Client: A helical tyrosine, with a glutamate next door, stands out at this site on a bacterial DUF86 domain-containing protein. My binder is an antibody Fv.

Target: MMPVDKERLILLIGKIDESLNILKKIMEDGESLLKDPVRMGSVKYYLIVAIEACIDICNHIVAKEHLGTPDSYSGCFDILQKFSIIDEHLAAKMTSMAKFRNLLVHLYWKVDDYRVYEILQKNLQDFKEFIKQVSSKYLINDH

Starting design: VH: QVQLQESGPGLVKPSETLSLTCSISGVDLEEYQFSWIRQSPGKGLEWIGYIEYSGSTDYNPSLKSRLTISVDTSKNQFSLKITSVTAADTAVYYCASHYLYNAPKNHYWGQGTPVTVSS VL: EIVLTQSPATLSVSPGGRASLSCRASQSIDLMLSWYQQKPGQAPRLVIYGADRLVTDISPRFSGSRSGTDFNLTISRMQSGDFAVYFCQQSMDDPLTFGQGTKLEIK

Predicted complex (target, then binder):
Amino acid sequence: MMPVDKERLILLIGKIDESLNILKKIMEDGESLLKDPVRMGSVKYYLIVAIEACIDICNHIVAKEHLGTPDSYSGCFDILQKFSIIDEHLAAKMTSMAKFRNLLVHLYWKVDDYRVYEILQKNLQDFKEFIKQVSSKYLINDH
Amino acid sequence: QVQLQESGPGLVKPSETLSLTCSISGVDLEEYQFSWIRQSPGKGLEWIGYIEYSGSTDYNPSLKSRLTISVDTSKNQFSLKITSVTAADTAVYYCASHYLYNAPKNHYWGQGTPVTVSS
Amino acid sequence: EIVLTQSPATLSVSPGGRASLSCRASQSIDLMLSWYQQKPGQAPRLVIYGADRLVTDISPRFSGSRSGTDFNLTISRMQSGDFAVYFCQQSMDDPLTFGQGTKLEIK
Repeated sequence: MMPVDKERLILLIGKIDESLNILKKIMEDGESLLKDPVRMGSVKYYLIVAIEACIDICNHIVAKEHLGTPDSYSGCFDILQKFSIIDEHLAAKMTSMAKFRNLLVHLYWKVDDYRVYEILQKNLQDFKEFIKQVSSKYLINDH
Repeated sequence: QVQLQESGPGLVKPSETLSLTCSISGVDLEEYQFSWIRQSPGKGLEWIGYIEYSGSTDYNPSLKSRLTISVDTSKNQFSLKITSVTAADTAVYYCASHYLYNAPKNHYWGQGTPVTVSS
Repeated sequence: EIVLTQSPATLSVSPGGRASLSCRASQSIDLMLSWYQQKPGQAPRLVIYGADRLVTDISPRFSGSRSGTDFNLTISRMQSGDFAVYFCQQSMDDPLTFGQGTKLEIK
């Protein structure tokens, strides 16, 4: 049996935390962010980094615990939910975030900066909740 | 682009179940969120709840105990059920949608279907 | 839940005039307010979202603004098609809530 690599999880969680700290600092600008293409570009970049790190954590767990093969880029979160690693509410939120990352990367001309702003105001906590649930499964119970 | 059409009985007896269907065309359902909204005579607009293509729902707490929203992906339809209806449930019922990852909420609307709760 | 209070209940404006409609939120909703136009027998139509963002294909005679929790819809150079009921709606917190409406009528 090859257990989940705790050092890799800690590294990826660190990348999420770093991105969130930067995003929170940019949020202090409030609505002026919508008129600043330099800061909006930075927001999109750090959102992509944070989402990618969540997907990397998800894929690492699925692979190491032999939980299956995702049907899509975002499908690994459904697998984590199926095996009770994250709850159903969080799995839906993370799946939506992964689909939004595809929009930012592959369909950038469809991105409404107001939607990016809305995610900053309402959804950054979803990343923290993901870290919390993953950590409680793999990092806190050291036995 | 997105086209929405409500259907269902216009008259429902008190204590029975109101059941409505929204048919959707012109889009890939996976990319959209769908809502039910009603407008009662003399009151205004009330959000009932929404559903994502995955089946994930959120309901207005005032209706949650009586409310079911579901999606049938094979028919491109989503549905609304409200149990134990009263005269307070008399309204025009709208289905609405928006692109899940962009655009404002409730951007596309059906024509609405009036429902009367009466003995 | 967040209460939206619209004023006035009815506003009379001459064709070609300017209308200003108010919506006040009971708590902070940031920029997350939308404005809908509803004509008799029709579904609501979205005209403004994100407090001041104009929907594609809506006339630039419509504009939105915010000061704190106070939001305004302004319609310049009123045309016959602009006389309708207008609703504000917040999307900060679920349940989504609407104002009670302002009827904009010909003077």

Consultant: All structures here are computed, and every statement about binding comes from prediction rather than measurement. Numbering runs sequentially along each chain, not by an antibody scheme. Each variant is compared with the template, the best design so far.

Client: What is your verdict on heavy-chain L29I/S56L with light-chain M32F?

Consultant: Favourable; predicted binding goes up, and this becomes the template. Light-chain F32 keeps methionine's contacts with target E118, Q121 and K122 and adds Y117, plausibly because a ring offers a broader surface. Heavy-chain L56 settles against target H89 and A92, where serine only grazed A92. Heavy-chain I29 makes no lasting contact. No single substitution can take the credit.

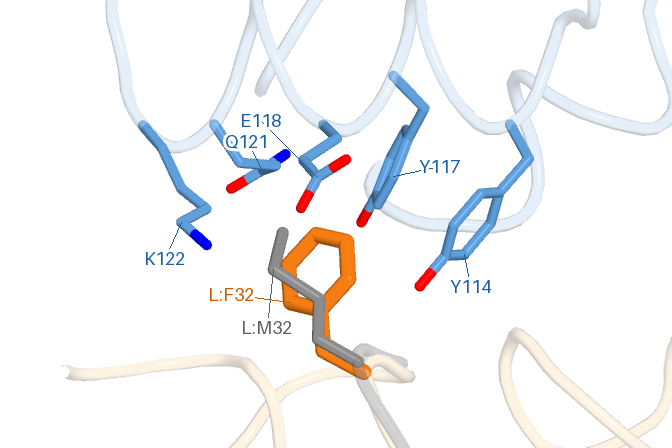
Light-chain M32F near target Y117, E118, Q121 and K122, with the old side chain gray, the new one orange and target residues blue. Here and below, any dashes link polar atoms that lie close in one sampled model; the text follows the consensus of the predictions, so the two can differ.

Client: I need a binder at least as good as the template. Does heavy-chain L56E with light-chain L31R/S91R clear that bar?

Consultant: No, it is predicted to fall short. Heavy-chain E56 forms a salt bridge with target K93 but leaves H89. Light-chain R31 forms one with target E31 but leaves Y114, while light-chain R91 simply retains the backbone hydrogen bond to target K122. Exposed charge pairs may not repay the lost packing.

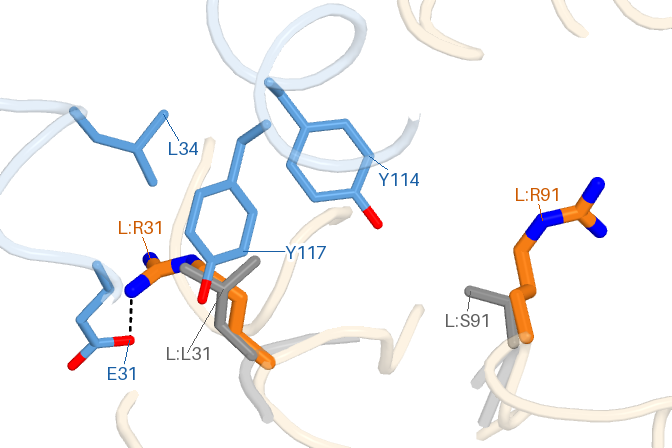
Light-chain L31R/S91R, with target E31, L34, Y114 and Y117.

Client: After heavy-chain L56K/Y101R, does the binder attach better?

Consultant: No, it attaches far less well in the model. Heavy-chain Y101 rests on target K99, F100 and L103, whereas arginine keeps only L103. Heavy-chain K56 gives up its packing on target H89 and A92, and heavy-chain L100 loses its backbone hydrogen bond to target R115. Both new positive charges may sit poorly near the target's lysines.

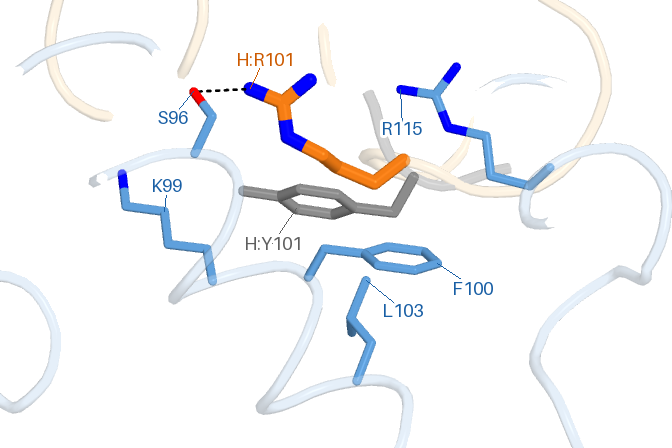
Heavy-chain Y101R, with target S96, K99, F100, L103 and R115.

Client: How do you rate heavy-chain Y101M with light-chain M92S?

Consultant: Neutral; predicted binding is about flat, so the template stays. Heavy-chain M101 keeps only target K99, and light-chain S92 loses the backbone hydrogen bond to target K122. Heavy-chain A103 gains contact with target D112, perhaps compensating. The tyrosine appears replaceable, at least in this pairing.

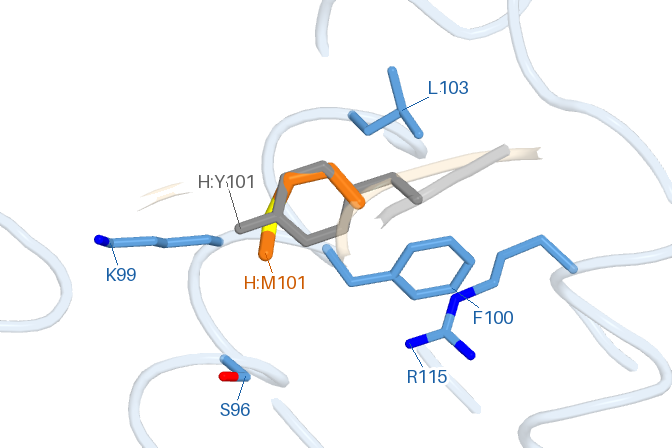
Heavy-chain Y101M, with target S96, K99, F100, L103 and R115.

Client: Does heavy-chain L100I with light-chain F32L measure up to the template?

Consultant: No, the prediction falls far short. Heavy-chain I100 preserves the backbone bond to target R115, but light-chain L32 trades target Y117 and Q121 for Y114. Hydrogen bonds from light-chain Y49 to target D112 and light-chain M92 to target K122 also vanish. I suspect the missing ring, though isoleucine could contribute.

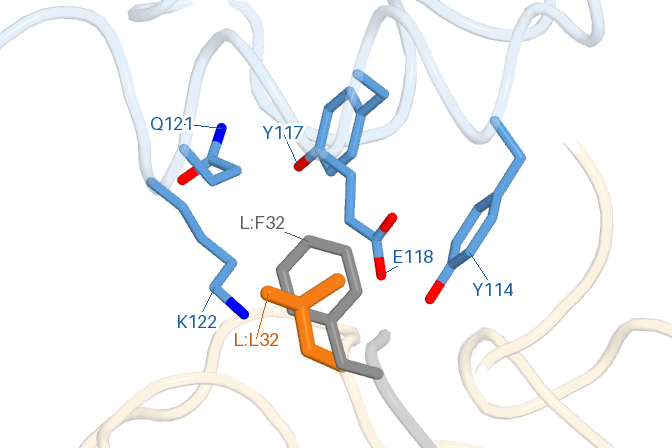
Light-chain F32L, with target Y114, Y117, E118, Q121 and K122.

Client: Does light-chain L31I make the binder hold on better?

Consultant: Yes, it is predicted to hold better, and becomes the template. Isoleucine keeps leucine's packing on target Y114 and Y117 and adds target E31. Branching closer to the backbone probably fits this spot better. The gain comes even though light-chain M92 loses its bond to target K122.

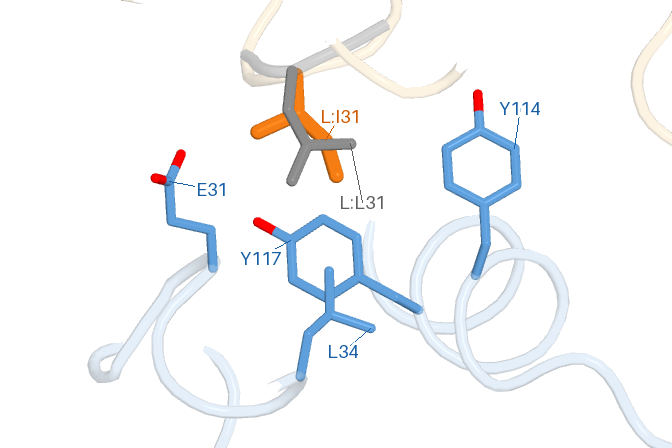
Light-chain L31I, with target E31, L34, Y114 and Y117.

Client: What is the verdict on heavy-chain K105Q with light-chain G50L?

Consultant: Unfavourable; computed binding goes down. Heavy-chain Q105 removes a positive charge near target K122, and light-chain L50 packs on target Y114, which glycine hardly reached. However, heavy-chain N102 loses its hydrogen bond to the target K110 backbone, and heavy-chain Y101 shifts from target S96 and K99 to L103. That rearrangement may outweigh the local gains.

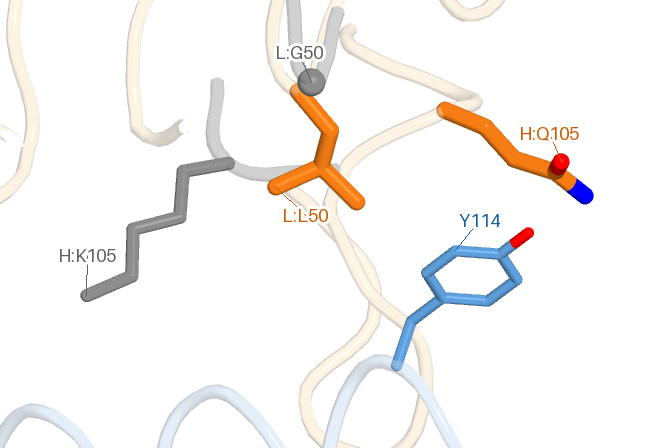
Heavy-chain K105Q and light-chain G50L with target Y114, the old binder overlaid on the new pose.

Client: Is heavy-chain N102S at least as good as the template?

Consultant: Yes, it roughly matches it in prediction, without replacing it. Asparagine hydrogen-bonds to the backbone of target K110 and D112, while serine only brushes D112 and R115. Heavy-chain K105 moves away from target K122 and forms a salt bridge with D112, which may offset the loss.

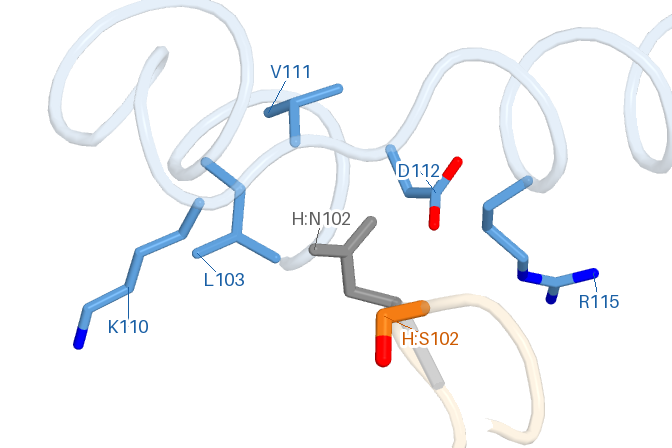
Heavy-chain N102S, with target L103, K110, V111, D112 and R115.

Client: Is attachment better after heavy-chain K105W with light-chain I31R/Y49M?

Consultant: No, it is expected to be far weaker. Light-chain Y49 hydrogen-bonds to target D112 and lies against Y114; methionine does neither. Heavy-chain N102 also loses its bonds to the target backbone. Heavy-chain W105 reaches target Y114 and light-chain R31 forms a salt bridge with target E31, but these apparently cannot compensate.

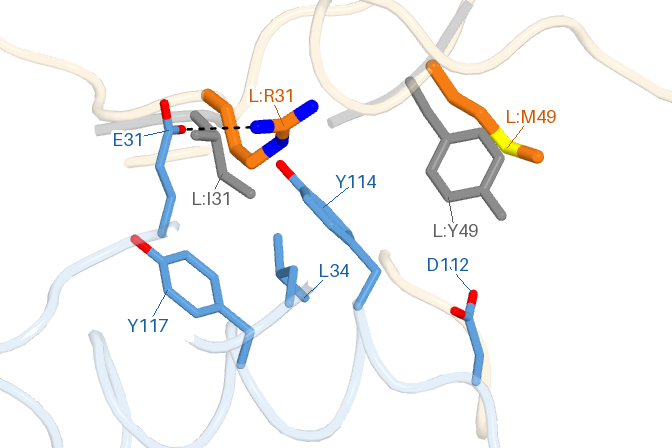
Light-chain I31R/Y49M, with target E31, L34, D112, Y114 and Y117.

Client: How do you judge heavy-chain P104T with light-chain S91T?

Consultant: Favourable; modelled binding rises, giving a new template. Heavy-chain position 104 has no stable target contact either way, and light-chain T91 keeps serine's backbone bond to target K122, so direct contacts explain little. Removing proline may let CDR-H3 resettle: heavy-chain A103 gains a backbone hydrogen bond to target D112, while heavy-chain N102 loses its bond to target K110.

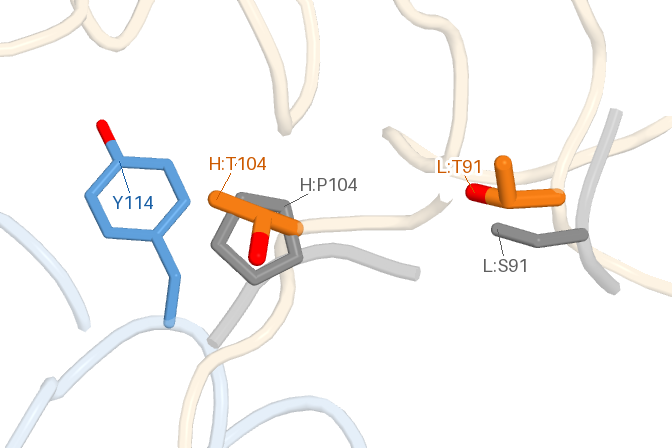
Light-chain S91T and heavy-chain P104T, with target Y114.

Client: Does heavy-chain N102S/A103S with light-chain I31V reach the template's level?

Consultant: No, it is predicted to land far below. Heavy-chain S102 gains a hydrogen bond to target D112, but heavy-chain S103 loses alanine's packing on target R115, and the shorter light-chain V31 no longer reaches target Y114. Since N102S alone is neutral on an earlier template, the other two are likelier causes.

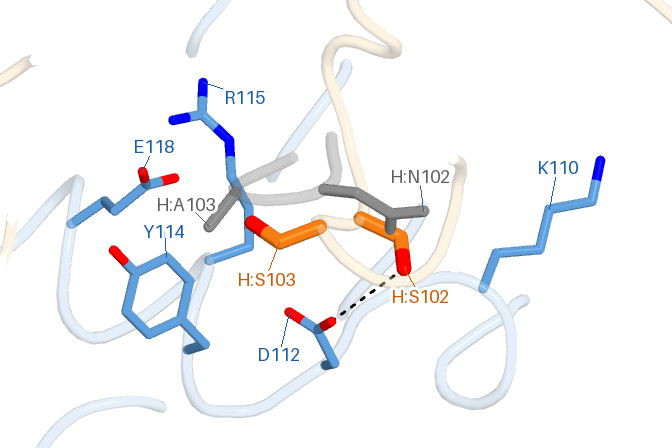
Heavy-chain N102S/A103S, with target K110, D112, Y114, R115 and E118.

Client: Does the binder attach better with light-chain D30R/Y49H?

Consultant: No, far less well, by the prediction. Light-chain R30 abandons aspartate's hydrogen bond and packing with target Y117 and bonds to Q121 instead. Light-chain H49 keeps a ring against target Y114 but loses D112, probably because it lacks tyrosine's reach. Either loss could matter.

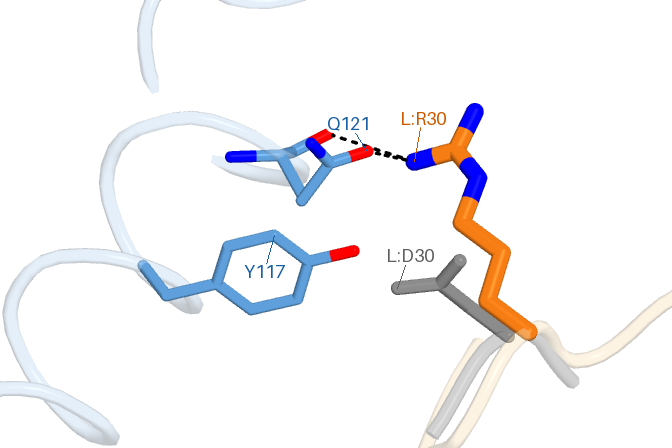
Light-chain D30R, with target Y117 and Q121.

Client: What verdict do you give heavy-chain A103T with light-chain T91F?

Consultant: Strongly unfavourable; predicted binding drops sharply. Both residues keep their backbone bonds, heavy-chain T103 to target D112 and light-chain F91 to target K122, and both add packing on target E118. The contacts do not explain the drop, though crowding by larger side chains is possible.

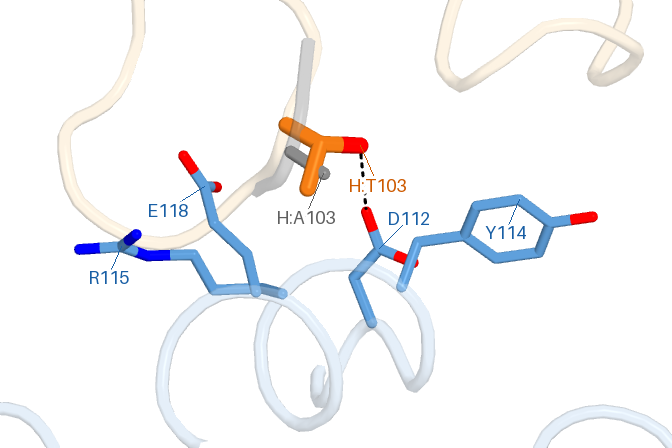
Heavy-chain A103T, with target D112, Y114, R115 and E118.

Client: Does heavy-chain E31D/T57S clear the template's bar?

Consultant: Yes, it is predicted to surpass it and becomes the template. Heavy-chain D31 forms a salt bridge with target K99, where glutamate had no lasting contact, and heavy-chain Y101 regains target S96 and K99. The shorter acid may hold its charge in a better position. Heavy-chain position 57 stays off the target, though an indirect effect is possible.

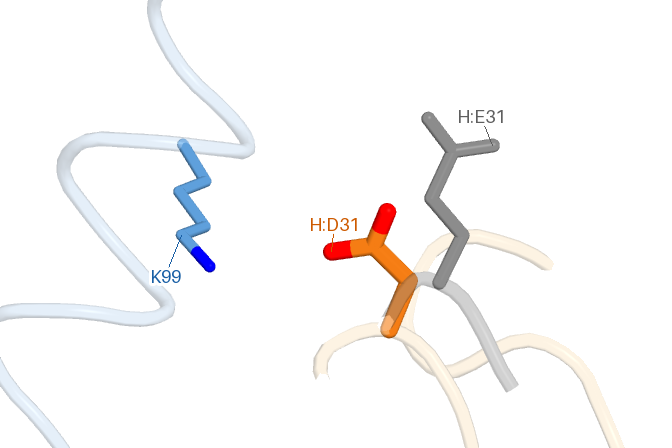
Heavy-chain E31D, with target K99.

Client: Is attachment better after light-chain D30S?

Consultant: No, computed attachment is far weaker. Aspartate hydrogen-bonds to target Y117 and packs against it, while serine merely skims Y117 and Q121. Heavy-chain Y101 also slips off target S96 and K99. The bond to the tyrosine seems worth more than relieving aspartate's repulsion from target E31.

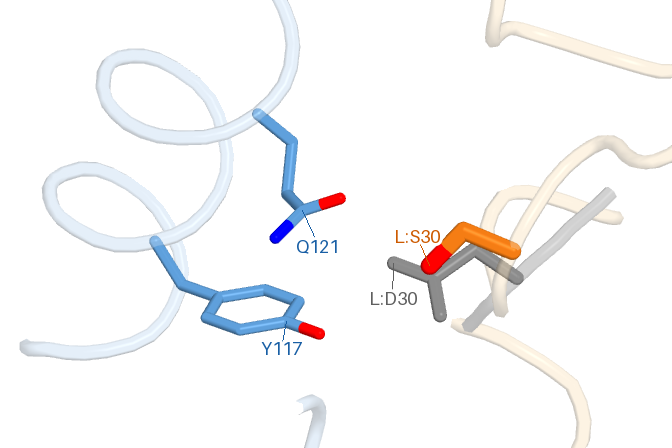
Light-chain D30S, with target Y117 and Q121.

Client: Which design is best overall?

Consultant: The one carrying heavy-chain L29I/E31D/S56L/T57S/P104T and light-chain L31I/M32F/S91T. It is predicted to bind far better than the starting design, with a confidently modelled interface.

Final design: VH: QVQLQESGPGLVKPSETLSLTCSISGVDIEDYQFSWIRQSPGKGLEWIGYIEYSGLSDYNPSLKSRLTISVDTSKNQFSLKITSVTAADTAVYYCASHYLYNATKNHYWGQGTPVTVSS VL: EIVLTQSPATLSVSPGGRASLSCRASQSIDIFLSWYQQKPGQAPRLVIYGADRLVTDISPRFSGSRSGTDFNLTISRMQSGDFAVYFCQQTMDDPLTFGQGTKLEIK

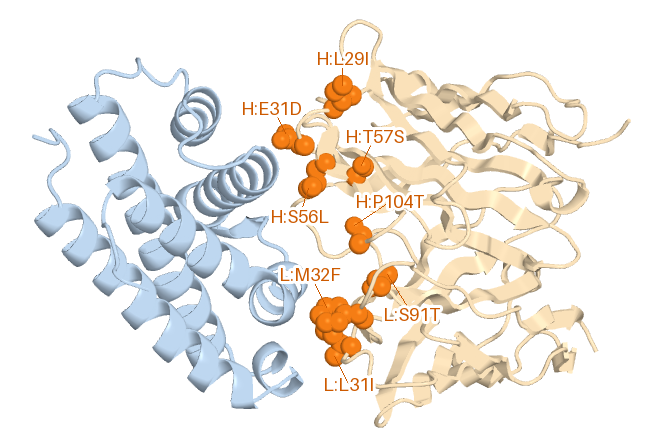
The final complex, with the target pale blue, the binder pale orange and side chains that differ from the start as orange spheres.

Client: So what does this target want from a binder?

Consultant: The predictions favor close packing around target Y114 and Y117, supported by well-placed hydrogen bonds. The clearest evidence, from single substitutions, is for light-chain D30 bonding to target Y117 and light-chain I31 touching both tyrosines. Combined substitutions support an aromatic ring at light-chain 32, along target Y117 to K122, and a tyrosine at light-chain 49 to reach target D112.

On the heavy chain, they favor leucine at 56 against target H89, aspartate at 31 facing target K99, and alanine at 103 with its backbone bonded to target D112. Heavy-chain Y101 covers the patch around target F100, although methionine there and serine at heavy-chain 102 each appear tolerated.

The predictions argue against replacing light-chain D30 or Y49 and, less certainly, against arginine at light-chain 31, large residues at light-chain 91, or positive charge at heavy-chain 56 and 101. An added salt bridge or contact does not by itself mean better predicted binding.